Binder design against an ArsR-type helix-turn-helix protein

The target is a bacterial protein containing an ArsR-type helix-turn-helix domain, a fold common among transcriptional regulators.

Target sequence: MEFECCGKNSQEAENVAKTYAFLRAVADTNRLKILCVLQGGSKCVCEIVPAVGISDKLASHHLKQLKSIGLLTEQREGNFIRYGLDRKAIKKYKVILNKIIK

Starting binder, a 64-residue minibinder with three helices: SEEEEEDELLILVAESAEIIIRFARSGNSPLAQLLRQEGPDEFIDDAREALDLVREIRRRRRRR

Computed backbone of the complex, before any changes:
């Protein structure tokens, strides 16, 4: 069975769900603080924890949420992961939200 | 530039929070329906807090 035309209706449903997941992930003060910290450059969890003032466990949870919507880059540095902002993803979400608002 | 990139993120968060607040109260779109199904009072409160924080950060960055 070919999947050509049926994917368009599924794609619209996926776009709505993706937009919902994005809105849910960014509307949180701790996740916003993490994003602001990352504006200053890529960071490991050990740098994020003190900058935001949350536990390691909570920081890891929030990072997973931000990663799941594609807002983060990851670079392995030895035993650590260095997180940064995916600037292309930020611009892409801005385009999506502009369509919703206008 | 670094300043434009900083504004982009904050604007994105502010716009997202405003969409949550507006759509949780009204509208029949599939997005509005999803936003309401998750217990909108808590979600709206989270969005308002995030919006307030964005406004505070931008105020500090602009200087008086």

The site was mostly helical. The binder's first helix lay against a hydrophobic surface that included target F22, L35, I90, L97, I100 and I101. Its second helix covered target V16, T19 and Y20, and its third ran from target R24 across the A27–D28 loop to L32 and Q39. All structures and binding outcomes here were computed, and none was measured in an assay. Each design made substitutions in the best binder so far, called the reference, and was compared with it.

The first design combined L9F and E49N. Binder L9 had rested on target L35 and Q39, while E49 only grazed target T29. Computed binding went down. F9 added target I90, but neighbouring binder L12 lost target I90, Y93 and L97, and N49 remained peripheral. The effects of the two substitutions could not be separated.

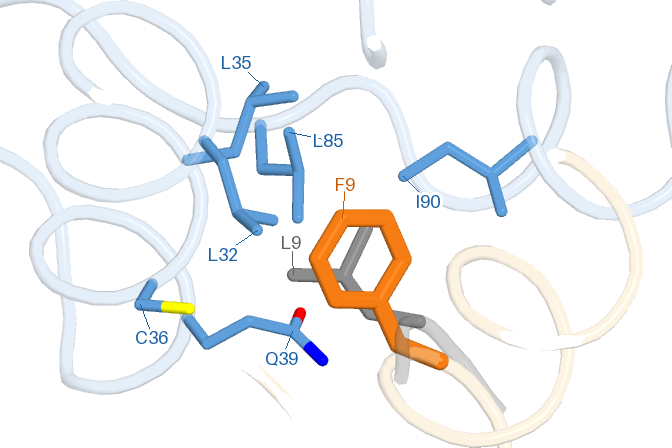
L9F beside target L35, Q39 and I90, with the old side chain in gray, the new one in orange and target residues in blue. Throughout, dashed lines are the polar contacts of just the one model drawn; a bond that most other predictions lack is treated as absent in the text.

L12F replaced a leucine nestled among target F22, I90, Y93, K94 and L97. It was predicted to weaken binding. The ring reached the same five residues, but binder E15 lost target I101, and binder I19 and F23 lost target I100. Extra bulk in this pocket may have shifted the rest of the helix.

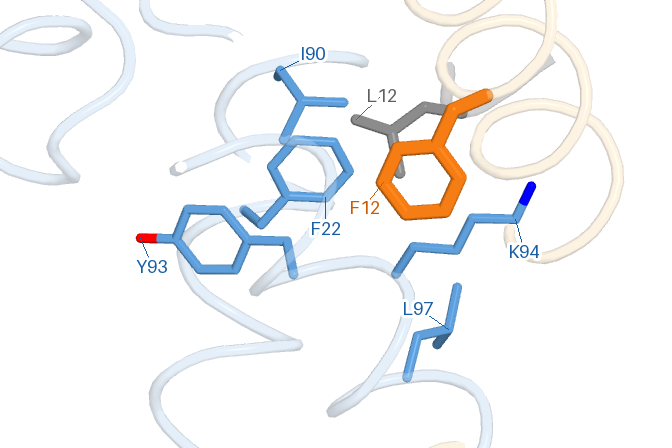
L12F among target F22, I90, Y93, K94 and L97.

Further along the first helix, I20F altered a residue that touched only target L23. The modelled interaction got weaker. F20 added target T19 and Y20, yet the same contacts with target I100 and I101 disappeared. Local gains apparently came at the expense of packing nearby.

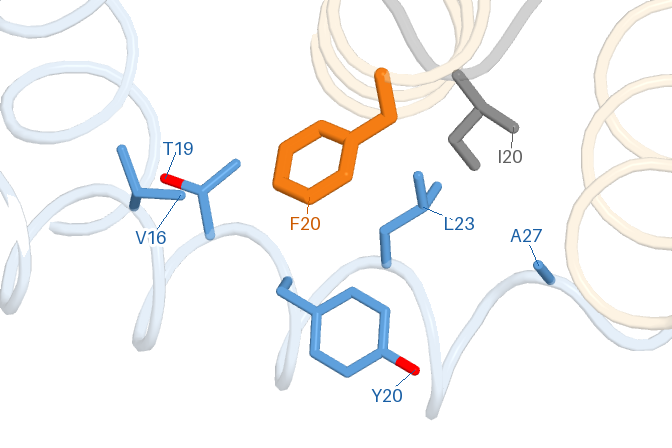
I20F near target T19, Y20 and L23.

In the third helix, L53R put a charge where leucine had lain across target T29, L32 and K33. This was expected to reduce affinity. Arginine retained only target L32, and binder A50 lost target A27. A positive side chain was probably a poor match for a nonpolar patch bordered by lysine.

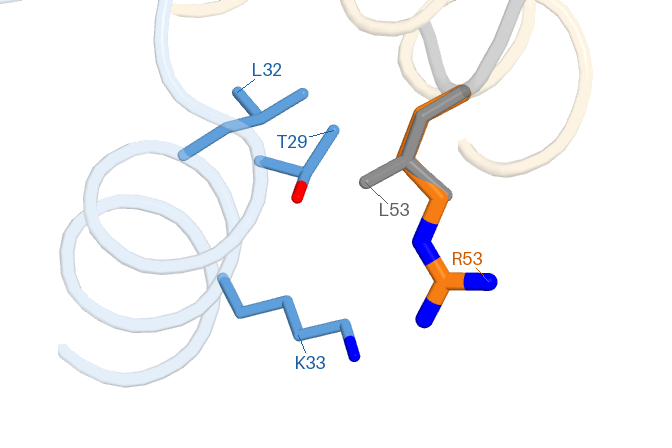
L53R beside target T29, L32 and K33.

E38K reversed the charge of a second-helix residue lying against target Y20. It was predicted to boost binding, and the design became the reference. Lysine touched the same tyrosine and nothing new, so the contacts did not explain the gain. Its methylene chain and terminal amine can both interact favorably with an aromatic ring, which is one possible reason.

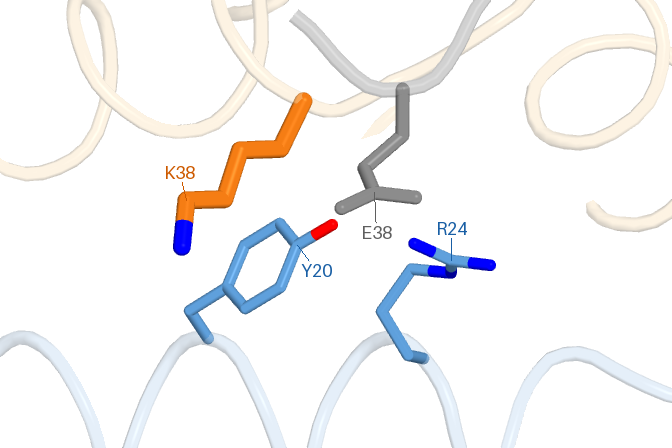
E38K near target Y20 and R24.

E6L and L34K were tried together. Binder E6 had touched target Q39 and shared a backbone hydrogen bond with it, while L34 leaned on target Y20. The pair was predicted to diminish binding. L6 touched target C36 and Q39 without the hydrogen bond, K34 found no stable partner, and the binder shifted on the target. Either loss could have contributed.

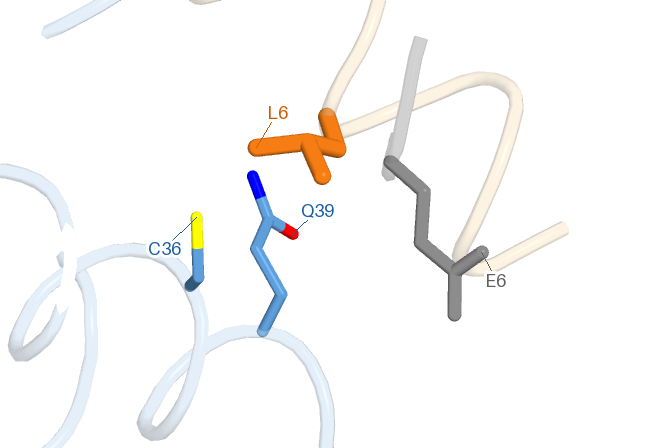
E6L beside target C36 and Q39.

D46E lengthened an acidic residue that sat close to the similarly charged target D28. Computed binding was essentially unchanged, and the reference stayed. E46 just brushed target A27, so any relief of repulsion seemed to matter little.

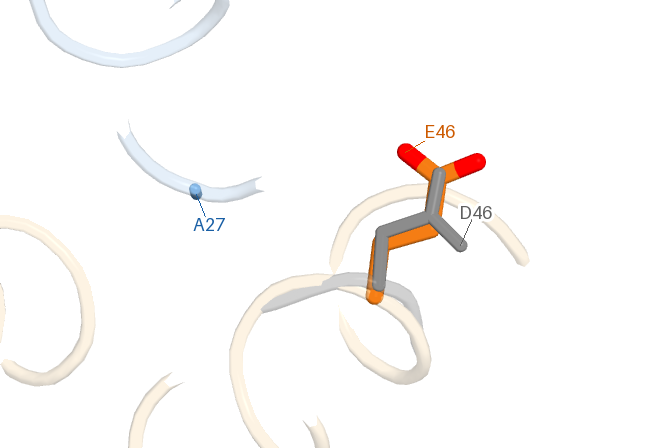
D46E beside target A27.

K38I replaced the lysine on target Y20 with a branched hydrophobic residue. The modelled interaction got much weaker. Isoleucine still touched the tyrosine, but the first helix lost three contacts with target I100 and I101. Since glutamate and lysine both fared better, this position probably suited a flexible, polar side chain.

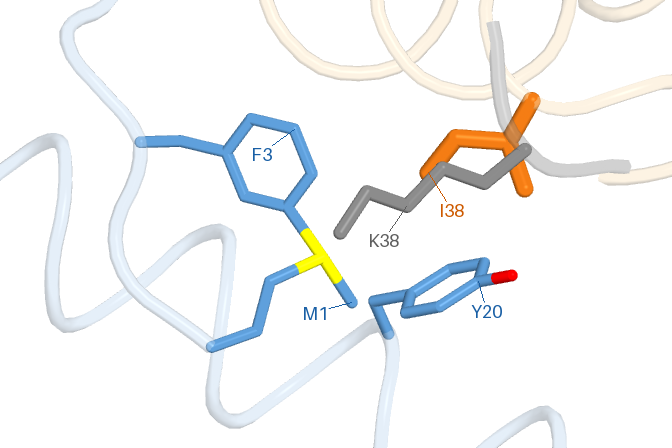
K38I with target M1, F3 and Y20.

L31V shortened a leucine that reached target V16, T19, Y20, L23 and I100. Predicted affinity held about level, and the substitution was not kept. Valine retained only target V16 and T19. The tolerance was unexplained, but it suggested that a widely connected residue need not be essential.

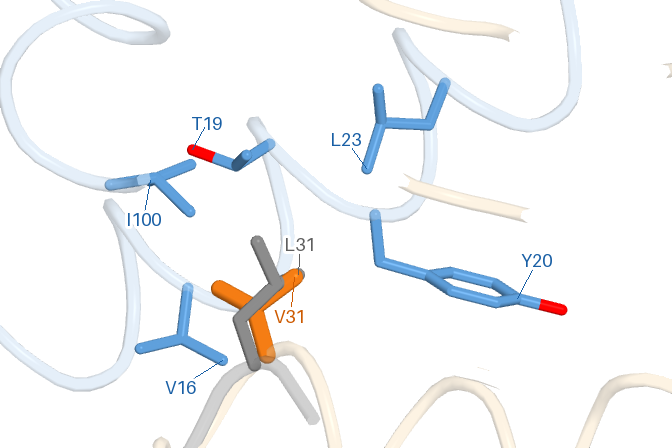
L31V among target V16, T19, Y20, L23 and I100.

A50V enlarged a small residue facing target A27 and D28. This was expected to enhance affinity, and it joined E38K in the reference. Valine added target T29, while binder F43 gained target A27 and binder I57 gained target L32. Binder D46 also no longer sat close to target D28. The two extra methyl groups likely filled spare room and settled the third helix against the loop.

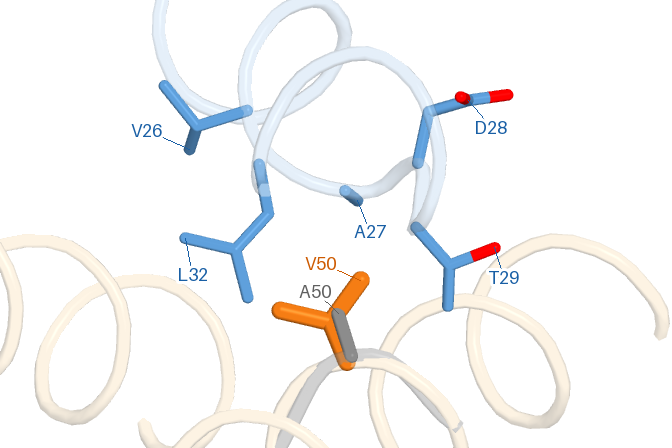
A50V against target A27, D28 and T29.

The next design paired L12F with I19F. Binder L12 occupied its pocket around target F22, and I19 touched target L97, I100 and I101. Computed binding fell. F12 lost target I90, and F19 exchanged target L97 and I100 for L23. The result was consistent with crowding at position 12, though it did not isolate the effect of I19F.

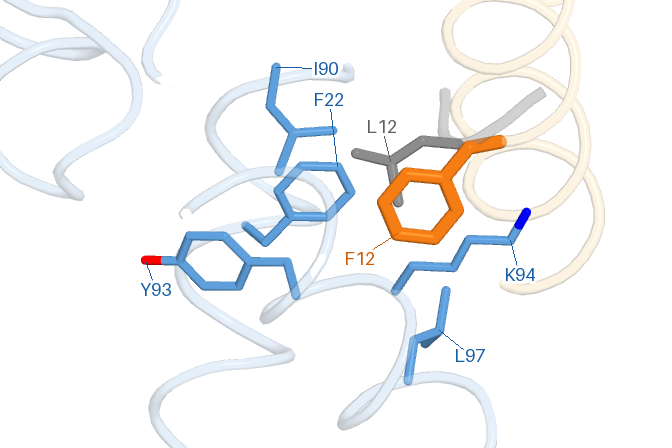
L12F with target F22, I90, Y93, K94 and L97.

L9F was then tested alone, again replacing the leucine on target L35 and Q39. The modelled interaction stayed about the same, and leucine was retained. F9 traded target Q39 for I90, while binder L12 again lost three partners. The ring seemed merely to redistribute packing. This cast some suspicion on E49N for the earlier decline, although the reference had changed in between.

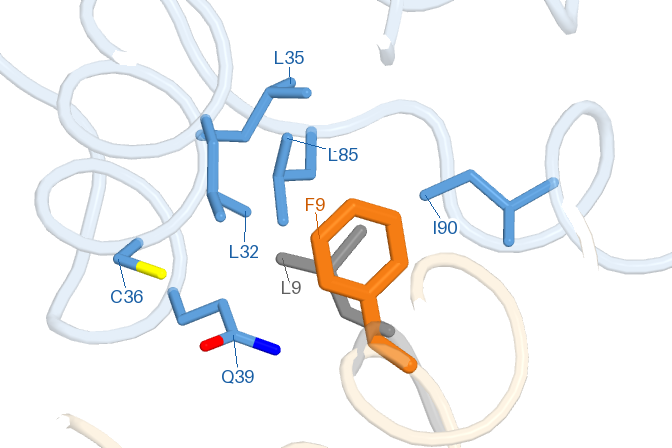
L9F near target L35, Q39 and I90.

I57Y introduced an aromatic residue where isoleucine touched target L32. No appreciable change in binding was predicted, and the reference stood. Tyrosine also reached target C36, but binder E6 and R61 both lost their hydrogen bonds to target Q39. The gain and the losses may have cancelled.

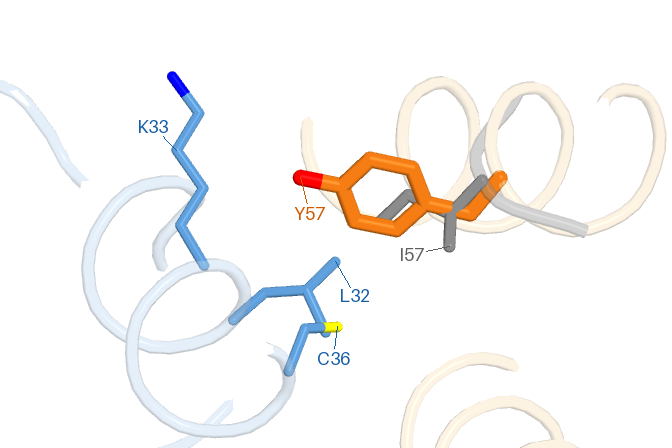
I57Y beside target L32, K33 and C36.

L34H and F43L came together. Binder L34 had touched target Y20, and F43 had spread over target Y20, L23, R24 and A27. The combination was predicted to strengthen binding, and both were carried forward. H34 kept the tyrosine and added target V16, while L43 touched only target R24. Binder I19 gained target L23, though binder L31 lost target V16 and Y20. A flat polar ring at 34 or less bulk at 43 may have improved the fit, but neither was tested alone.

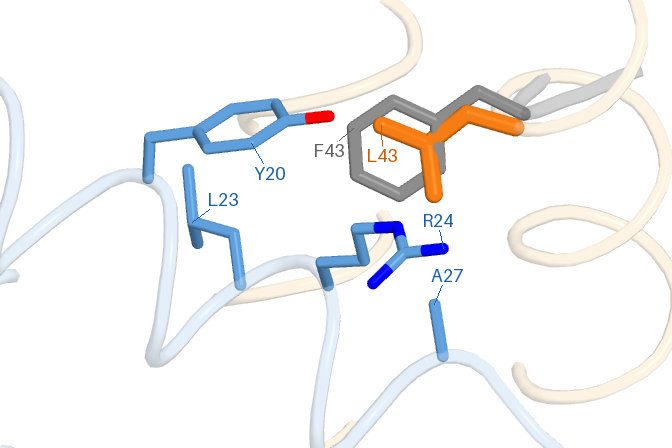
F43L near target Y20, L23, R24 and A27.

A47M placed a long side chain where alanine had scarcely reached target A27. Computed binding dropped sharply. Methionine made only a glancing contact with target L23, and the binder moved, separating its E15, I19 and L31 from target I101, L23 and T19, respectively. There was probably too little room here for methionine.

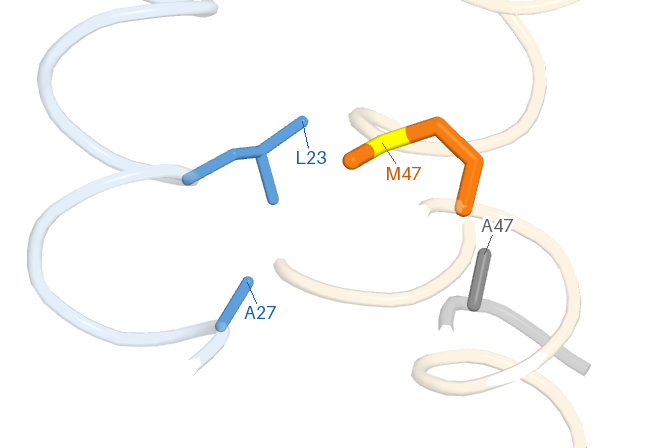
A47M near target L23 and A27.

D45R reversed the charge of a residue with no lasting target contact. It was expected to leave affinity about the same and was not adopted. Arginine found no partner either, as might be expected away from the interface, although binder V54 lost target L32.

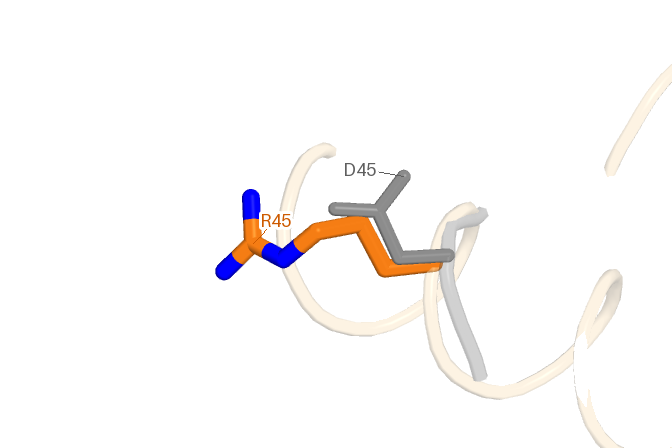
D45R, with no target residue close enough to be drawn.

The best design overall carried L34H, E38K, F43L and A50V. It was predicted to bind far more strongly than the starting binder, and its interface was modelled with confidence.

Final sequence: SEEEEEDELLILVAESAEIIIRFARSGNSPLAQHLRQKGPDELIDDAREVLDLVREIRRRRRRR

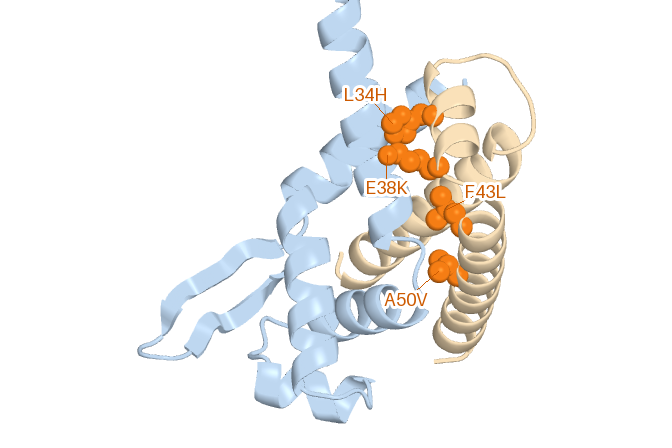
The final complex, with the target in pale blue, the binder in pale orange and the side chains that differ from the start as orange spheres.

The predictions favored aliphatic residues on the binder's first helix: L9 on target L35, L12 in the pocket beside target F22, and I19 and I20 around target L23, with I19 also reaching target I100 and I101. Phenylalanine was unfavorable at 12 and 20 and offered nothing at 9. Around target Y20, they favored lysine at binder position 38, especially over isoleucine, and histidine at 34 together with leucine at 43.

On the third helix, the predictions favored valine at 50 against the target's A27–D28 loop and leucine at 53 over target L32, with V54 and I57 alongside. Binder E6 and R61 supplied hydrogen bonds to target Q39 at the edge, although their individual value was not established. Arginine at 53 and a long side chain at 47 were best avoided. Added bulk helped in the models at position 50, but elsewhere it often cost packing that was already in place.